# Fitting a nanobody to a bacterial protein-glutamate methylesterase

This site on a bacterial protein-glutamate methylesterase poses a mixed chemical problem: its strands offer backbone hydrogen bonds that demand precise geometry, while nearby helices and loops present both hydrophobic and charged side chains. The starting nanobody meets it mainly through a long CDR3 loop. All structures and binding effects here are computed, and however plausible, none is measured.

Target sequence: MPEGFTSSFAANLDTFCRLKVTEGTDGAPVLPGHALIAPGGKHTLIKRTNDHYFIEVRDGPLVSRHRPSVDVLFRSGARYAGPNAIGVILTGMGDDGAQGMKEMHDAGAYTFAQDEHTCVVFGMPGEAIKLGGVKQVLPLEQIGPALLQQCRMPVAASSRP

Starting nanobody: EVQLVESGGGLVQPGGSLRLSCAASGRTGLPFYVAWYRQAPGKGRELVAGIDAGGSTDYADSVKGRFTISRDNAKNTLYLQMNSLRPEDTAVYYCVAFGLVEGPKSGTGIIIVKYWGQGTLVTVSS

This is the structural model for those sequences.
């Protein structure tokens, strides 16, 4: 990864928003205004209990040839958050995350991918787009503002209380 | 434990005013973008107003000029001042915030989840 694109997305959001960024540990709550960074070595899942989200960090087999795998994270988002989630896939080599983002999309989550022009490697976003899992393709610098606009869109009538 | 609690709803006559509050409790601060949504009977949820951490605001066309969103970061509280209320403003009003998980590979995969308050009912009727 070129050095100009090694900054985390959460840190880029923090430049104009005030996020508290911390490394995630097993059982850590996903709090409003917080960004949890998935640790290396094990898979990270987002899970939900009584409308409270938390992460689970656990060992397991390689998924999409990776541990941790972005597919594991996105698949858990599709399962536990569905239309309440937004997914973002950014520059990266390979196809990890593409299947999981398709699953998020099909579960009703809004999904973004970084465009080819701003990618260092148009692998992971390109594969997600190819599978039809991406709702909106944008340059990297426009994804943060578009995220804010996505919070403005009406949620479809749902059974959520 | 994370909670968003709305208050300030009630019954009001057309032309009246109400001020809604949304308090964030626990270890939360107000996130970088917070918003009020509403859901009228039999309809989907729609955005009413949003405000970012820098104070920039956005409003649905239907409420522009009548509603004012504001935030108090010291109190972790979001407000919605609603003036010149109309019967079509009748709805359950929710505040919304969100949290984020940045996945592996230097944040190449990110999930954002929305947190909804329990809602406060506003009824505008003669």
């Amino acid at each position: 990864m070129p050095e100009g694109f090694t900054s985390s997305f959460a840190a880029n959001l923090d430049t104009f928003c005030r996020l508290k960024v911390t490394e995630g540990t097993d059982g850590a709550p996903v709090l409003p205004g917080h960004a949890l960074i998935a640790p290396g070595g094990k898979h990270t899942l987002i899970k939900r209990t009584n409308d409270h989200y938390f992460i689970e960090v656990r060992d397991g087999p390689l998924v999409s040839r990776h541990r941790p795998s972005v597919d594991v994270l996105f698949r858990s988002g599709a399962r536990y958050a569905g239309p309440n989630a937004i997914g973002v896939i950014l520059t990266g080599m390979g196809d990890d995350g593409a299947q999981g983002m398709k699953e998020m999309h099909d579960a009703g989550a809004y999904t973004f991918a970084q465009d080819e022009h701003t990618c260092v490697v148009f692998g992971m976003p390109g594969e997600a787009i190819k599978l039809g899992g991406v709702k909106q393709v944008l340059p990297l610098e426009q994804i943060g503002p578009a995220l804010l606009q996505q919070c403005r869109m009406p949620v479809a009538a749902s059974s959520r209380p | 434990e994370v909670q968003l609690v709305e208050s300030g709803g009630g019954l009001v006559q057309p032309g009246g005013s109400l001020r809604l509050s949304c308090a964030a409790s626990g270890r939360t601060g107000l996130p970088f973008y917070v918003a009020w949504y509403r859901q009228a009977p039999g309809k989907g949820r729609e955005l009413v107003a949003g405000i970012d951490a820098g104070g920039s605001t956005d409003y649905a066309d239907s409420v522009k000029g009548r509603f004012t969103i504001s935030r108090d970061n010291a109190k972790n509280t979001l407000y919605l001042q609603m003036n010149s209320l109309r019967p079509e403003d009748t709805a359950v009003y929710y505040c919304v915030a969100f949290g984020l998980v940045e996945g592996p590979k230097s944040g190449t995969g990110i999930i954002i989840v929305k947190y909804w308050g329990q809602g406060t009912l506003v009824t505008v009727s003669s």

Numbering is sequential along each chain, not by an antibody scheme. Substitutions are always in the binder, and each variant is built on and compared with the current lead, initially the starting nanobody.

## Variant 1: F32G/E102G/I111P

Binder Phe32 touches target Leu148, Glu102 pairs with the backbone of target Leu36 and Ala38, and Ile111 sits among target Ile46, Leu73, Phe74 and Met104. The variant is predicted to weaken binding greatly, and no reliable bound structure emerges. Lost packing and altered backbone flexibility could both contribute.

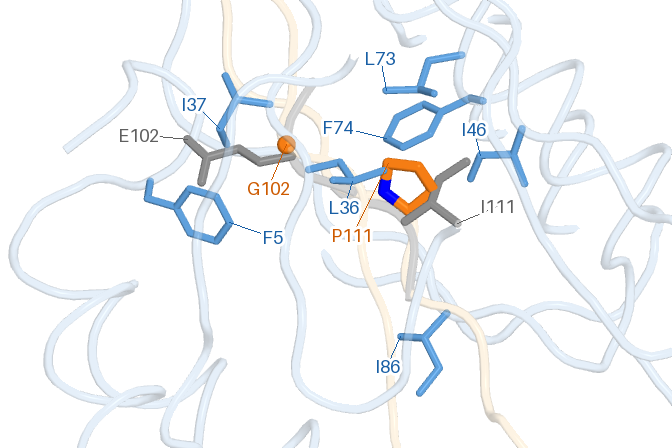
I111P and E102G near target Leu36, Ile37, Leu73 and Phe74, with old side chains gray, new ones orange and target residues blue. These views use one predicted model apiece and draw its polar contacts as dashes; some don't hold up in repeat predictions, and the text doesn't count them.

## Variant 2: P104G/T108S

In CDR3, Pro104 rests on target Pro68 and Val70, while Thr108 contacts target Leu90 and Met124. Predicted binding is essentially unchanged. Ser108 adds a hydrogen bond to the target's Thr91 backbone, but Gly104 gives up most of the proline's packing. The effects may cancel, or both may be small.

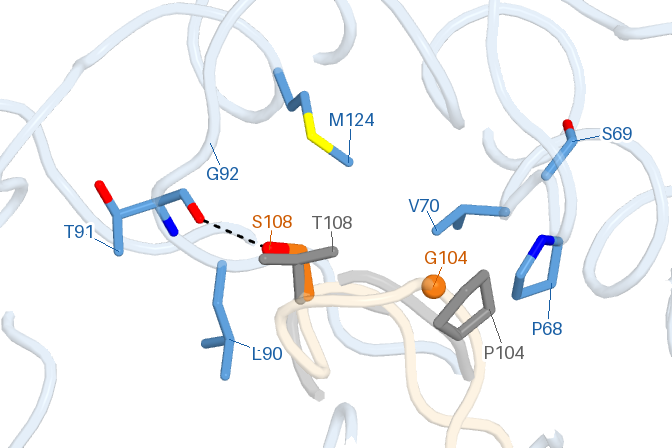
T108S and P104G beside target Pro68, Val70, Thr91 and Met124.

## Variant 3: P31D/A53G/T108S

Pro31 in CDR1 grazes target Gly33, Ala53 in CDR2 skims target Phe16 through Arg18, and binder Thr108 meets target Leu90 and Met124. This combination is predicted to strengthen binding and becomes the current lead. Asp31 and Gly53 form backbone hydrogen bonds with target Arg18 and Phe16, respectively, and Ser108 again reaches target Thr91. Better backbone pairing is a plausible cause, though no substitution is isolated.

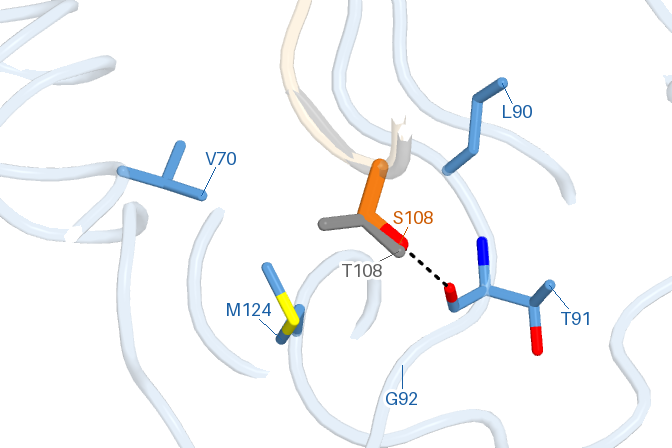
T108S with target Leu90, Thr91 and Met124.

## Variant 4: I111W/Y115D

Binder Ile111 occupies the hydrophobic pocket around target Leu73, while Tyr115 hydrogen-bonds to and lies against target Val30 and Tyr53. A large weakening of binding is predicted, with no dependable placement of the nanobody. Tryptophan may overfill the pocket, and aspartate cannot reproduce tyrosine's reach or aromatic surface.

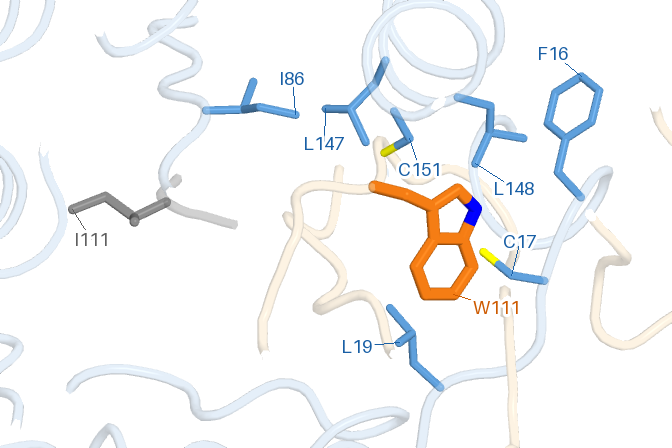
I111W, overlaid on the earlier design's pose, with target Phe16, Leu19, Ile86 and Leu147.

## Variant 5: G99A/E102V

In CDR3, Gly99 only brushes the target loop around Leu31. Glu102 lies against target Phe5 and Ile37, pairing with the backbone of Leu36 and Ala38. The pair is predicted to strengthen binding and is carried forward. Ala99 packs against target Val30, Leu31 and Pro32, while Val102 keeps the backbone pairing and the Ile37 contact. The added methyl probably fills a gap, and valine may suit this strand-like, nonpolar setting.

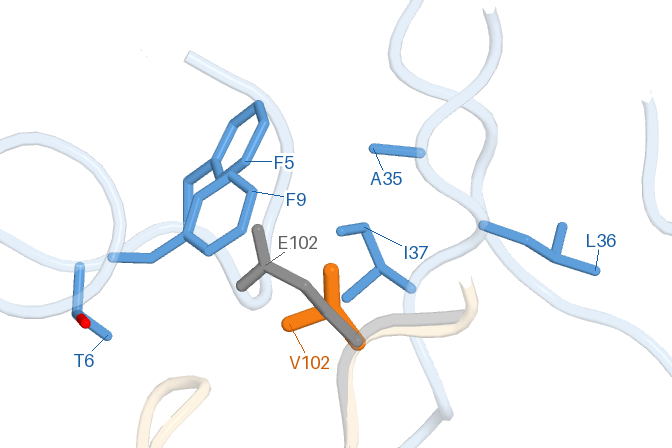
E102V near target Phe5, Leu36 and Ile37.

## Variant 6: Y33V/I111D

Tyr33 in CDR1 contacts target Gly144, Leu147 and Leu148, and binder Ile111 fills its pocket. Together the substitutions are predicted to weaken binding sharply. Val33 makes no lasting contact, and Asp111 retains target Leu73 and Phe74 but loses Ile46 and Met104. Burying a charge is probably costly, as may be removing the tyrosine ring.

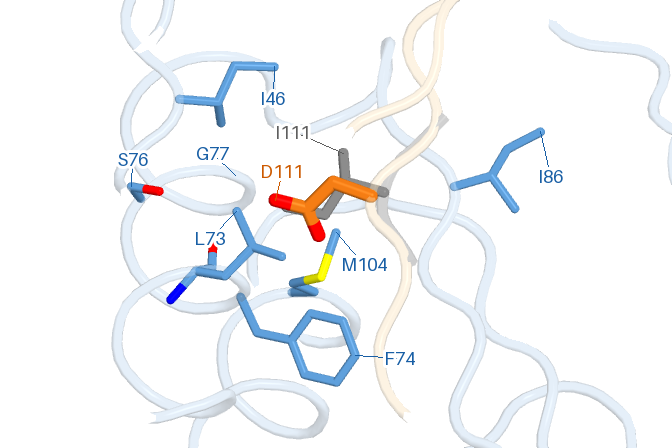
I111D among target Ile46, Leu73, Phe74 and Met104.

## Variant 7: D58E/I111Q

Asp58 in CDR2 hydrogen-bonds to target Gln149, while binder Ile111 has the same hydrophobic neighbours. Predicted binding weakens greatly. Glu58 loses that bond, and Gln111 keeps only target Leu73 and Met104. Even a neutral polar group seems ill suited to the pocket, although D58E may share the blame.

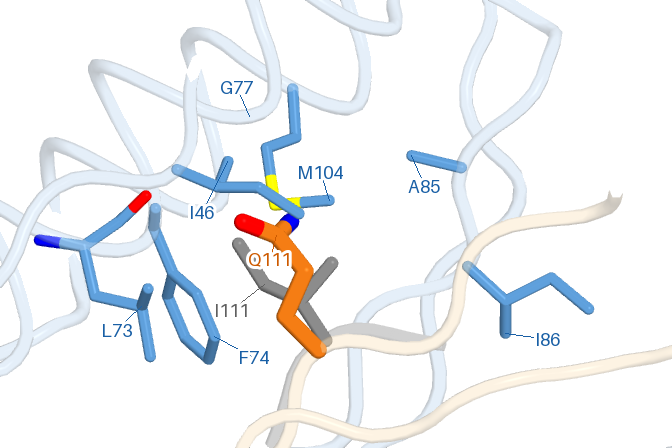
I111Q among target Ile46, Leu73, Phe74 and Met104.

## Variant 8: I112L/V113I

In CDR3, Ile112 touches target Ile86 and Leu147, and Val113 touches target Ile46 and Tyr53. The variant leaves predicted binding about level, so the current lead stays. Leu112 additionally reaches target Cys151, whereas Ile113 loses target Ile46, possibly an even trade.

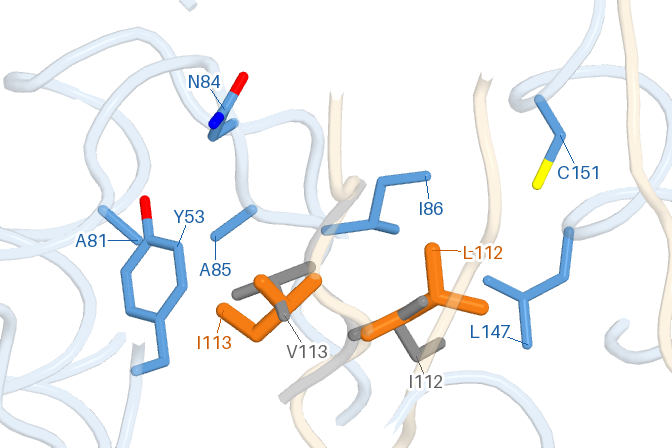
I112L and V113I with target Tyr53, Ile86, Leu147 and Cys151.

## Variant 9: G29S/I112L

Gly29 in CDR1 shares a backbone hydrogen bond with target Pro32, and binder Ile112 lies against target Ile86 and Leu147. The variant is predicted to strengthen binding and takes over as the current lead. Ser29 adds packing against target Lys20 and Gly33, and Leu112 again reaches target Cys151. Since I112L brings no net gain alongside V113I, either the serine helps here or V113I masks a benefit there.

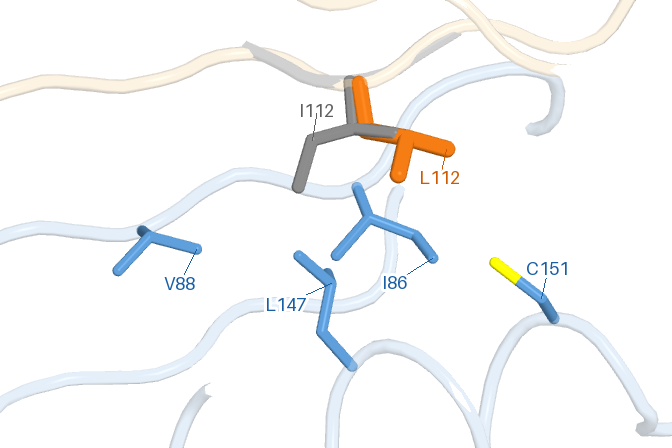
I112L beside target Ile86, Val88, Leu147 and Cys151.

## Variant 10: S106R/L112H

The backbone of binder Ser106 hydrogen-bonds to target Thr6, and Leu112 nestles against target Ile86, Leu147 and Cys151. These changes are predicted to weaken binding. Arg106 loses the bond, while His112 keeps its backbone pairing but packs only against target Leu147. Some CDR1 contacts also disappear. A polar ring probably matches this nonpolar patch less well than leucine.

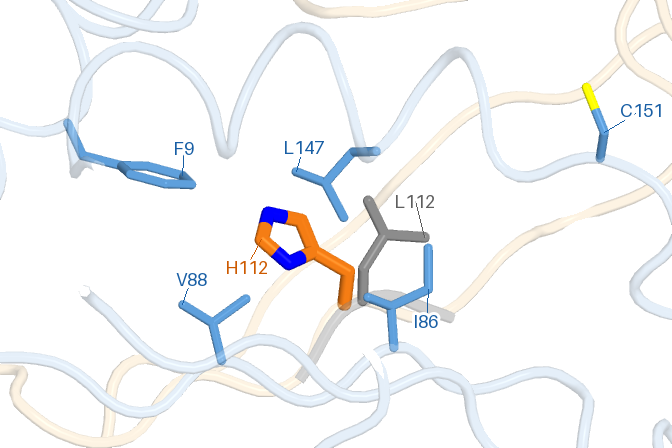
L112H beside target Ile86, Leu147 and Cys151.

## Variant 11: P104G/S106G/K114R

Binder Pro104 touches target Pro68 and Val70, Ser106 bonds to target Thr6, and Lys114 pairs with target Asn84. Binding is predicted to hold steady, and nothing is carried forward. The glycines make only glancing contact, while Arg114 adds hydrogen bonds to the backbone of target Pro83 and Asn84. Those bonds may compensate, or the lost contacts may matter little.

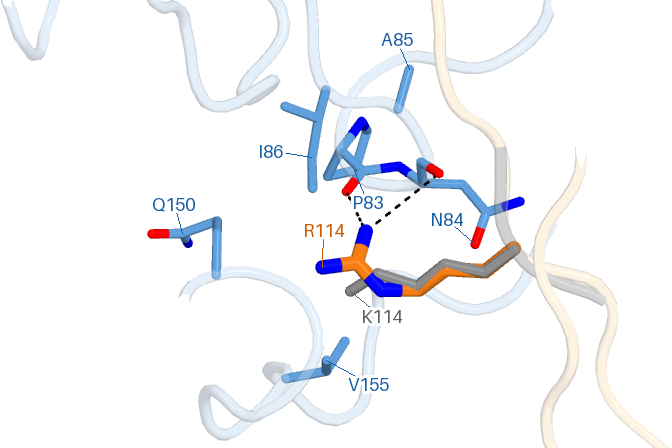
K114R near target Pro83, Asn84 and Val155.

## Variant 12: K105P/I111V

Binder Lys105 forms a salt bridge with target Asp96 and contacts His66 and Met124, while Ile111 touches target Leu73, Phe74 and Met104. No appreciable change in binding is predicted, and the current lead stands. Val111 preserves the pocket contacts, whereas Pro105 has no stable partner. The pocket apparently accepts a smaller aliphatic group, and the salt bridge looks dispensable here.

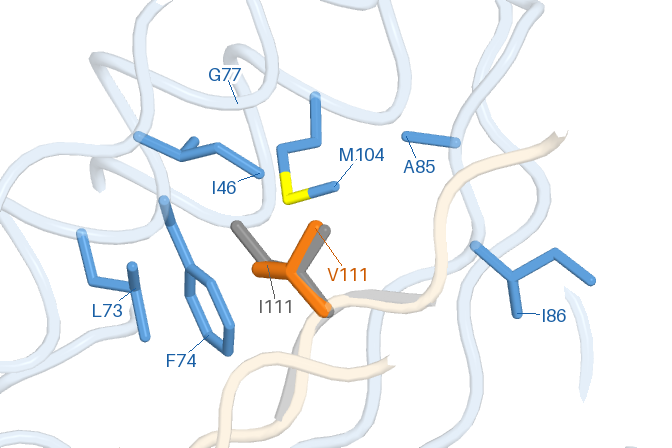
I111V among target Leu73, Phe74 and Met104.

## Variant 13: F98Y/G107I

In CDR3, Phe98 pairs with target Gly33 and leans on Cys151, while Gly107 grazes target Leu90. Predicted binding stays much the same, so neither substitution is kept. Tyr98 adds a hydrogen bond to the target's Cys151 backbone, and Ile107 finds little to touch. The new bond may merely repay the cost of taking water from the hydroxyl.

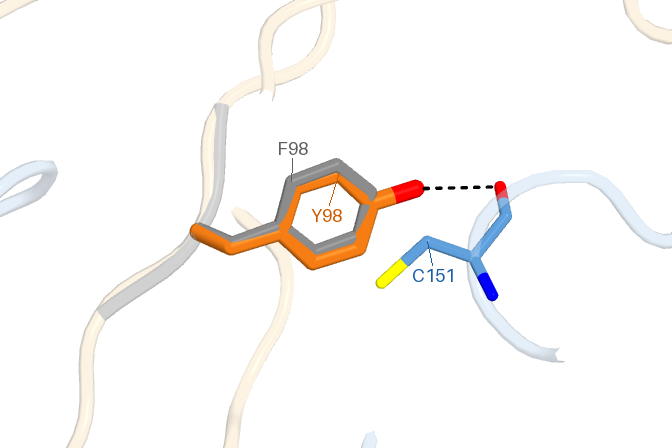
F98Y next to target Cys151.

## Variant 14: F32W/L100H

Binder Phe32 contacts target Cys17 and Leu19. Leu100 touches target Leu19 and Ala35 and pairs with His34 and Leu36. The predicted effect on binding is neutral, leaving the current lead in place. Trp32 reaches target Thr15, Leu148 and Cys151, and His100 keeps the pairing while adding target Phe16. Losses at binder Asp31 and Leu112 may offset these gains.

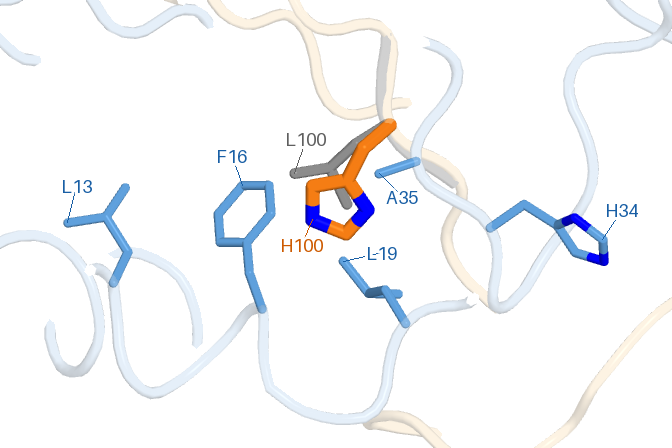
L100H with target Phe16, Leu19, His34 and Ala35.

## Variant 15: I110V/K114H

In CDR3, Ile110 touches target Phe9 and pairs with Val88, while Lys114 pairs with target Asn84. The variant is predicted to weaken binding. Both new residues keep those contacts, and His114 adds target Val155, so local contacts do not explain the result. Elsewhere, binder Arg45 loses its backbone bond to target Val155, and binder Lys105 loses its salt bridge.

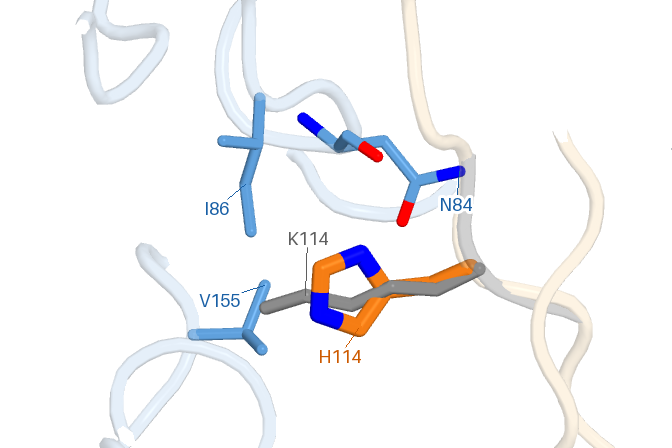
K114H near target Asn84, Ile86 and Val155.

## Variant 16: F32S/L100T/V101N

Binder Phe32 and Leu100 both touch target Leu19, Leu100 pairs with target His34 and Leu36, and Val101 sits among target Val30, Ile46, Ile55 and Leu73. These substitutions are predicted to weaken binding severely. Ser32 bonds to the backbone of target Gly33, Thr100 loses its pairing, and Asn101 leaves the hydrophobic cluster to pair with target Leu36. This suggests that the strand slips out of register without its nonpolar anchors.

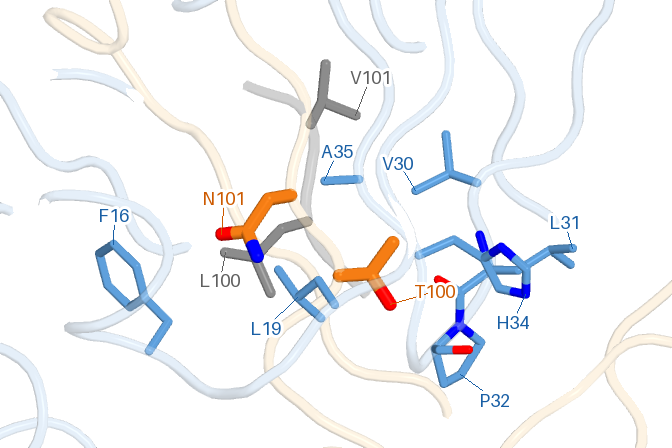
L100T and V101N near target Leu19, Val30, His34 and Ala35.

## What this target wants from a binder

The best design is variant 9, carrying G29S/P31D/A53G/G99A/E102V/T108S/I112L. It is predicted to bind far more strongly than the starting nanobody.

Final sequence: EVQLVESGGGLVQPGGSLRLSCAASGRTSLDFYVAWYRQAPGKGRELVAGIDGGGSTDYADSVKGRFTISRDNAKNTLYLQMNSLRPEDTAVYYCVAFALVVGPKSGSGIILVKYWGQGTLVTVSS

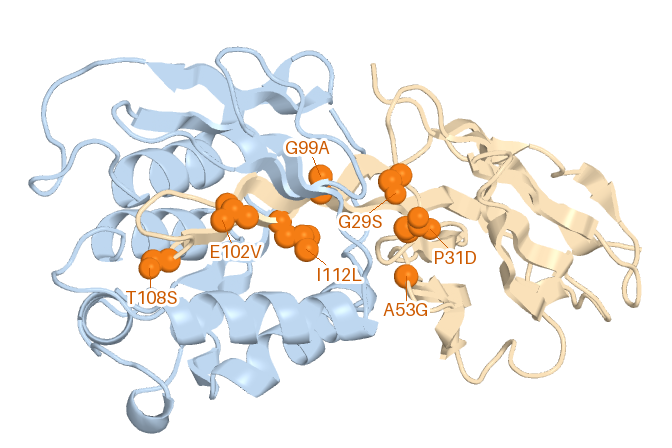
The whole final complex, with the target pale blue, the binder pale orange and side chains that differ from the start as orange spheres.

The predictions favor a CDR3 that pairs its backbone with the target around Gly33 to Ala38 and Asn84 to Leu90, anchored by nonpolar side chains. On the binder, that means alanine at 99, valine at 101 and 102, isoleucine or valine at 111, and leucine or isoleucine at 112. Position 100 accepts leucine or histidine, and 114 lysine or arginine. The favored design also keeps Tyr33, Ile110 and Tyr115, with Ser29, Asp31 and Gly53 supplying backbone bonds from the other loops.

Binder positions 104, 105 and 107 appear tolerant, and extra contacts alone do not ensure a predicted gain. The predictions disfavor variants with proline, tryptophan or polar residues at 111, histidine at 112, I110V with K114H, or small polar residues at 32, 100 and 101 together. Because every variant combines substitutions, these preferences for individual positions remain inferences.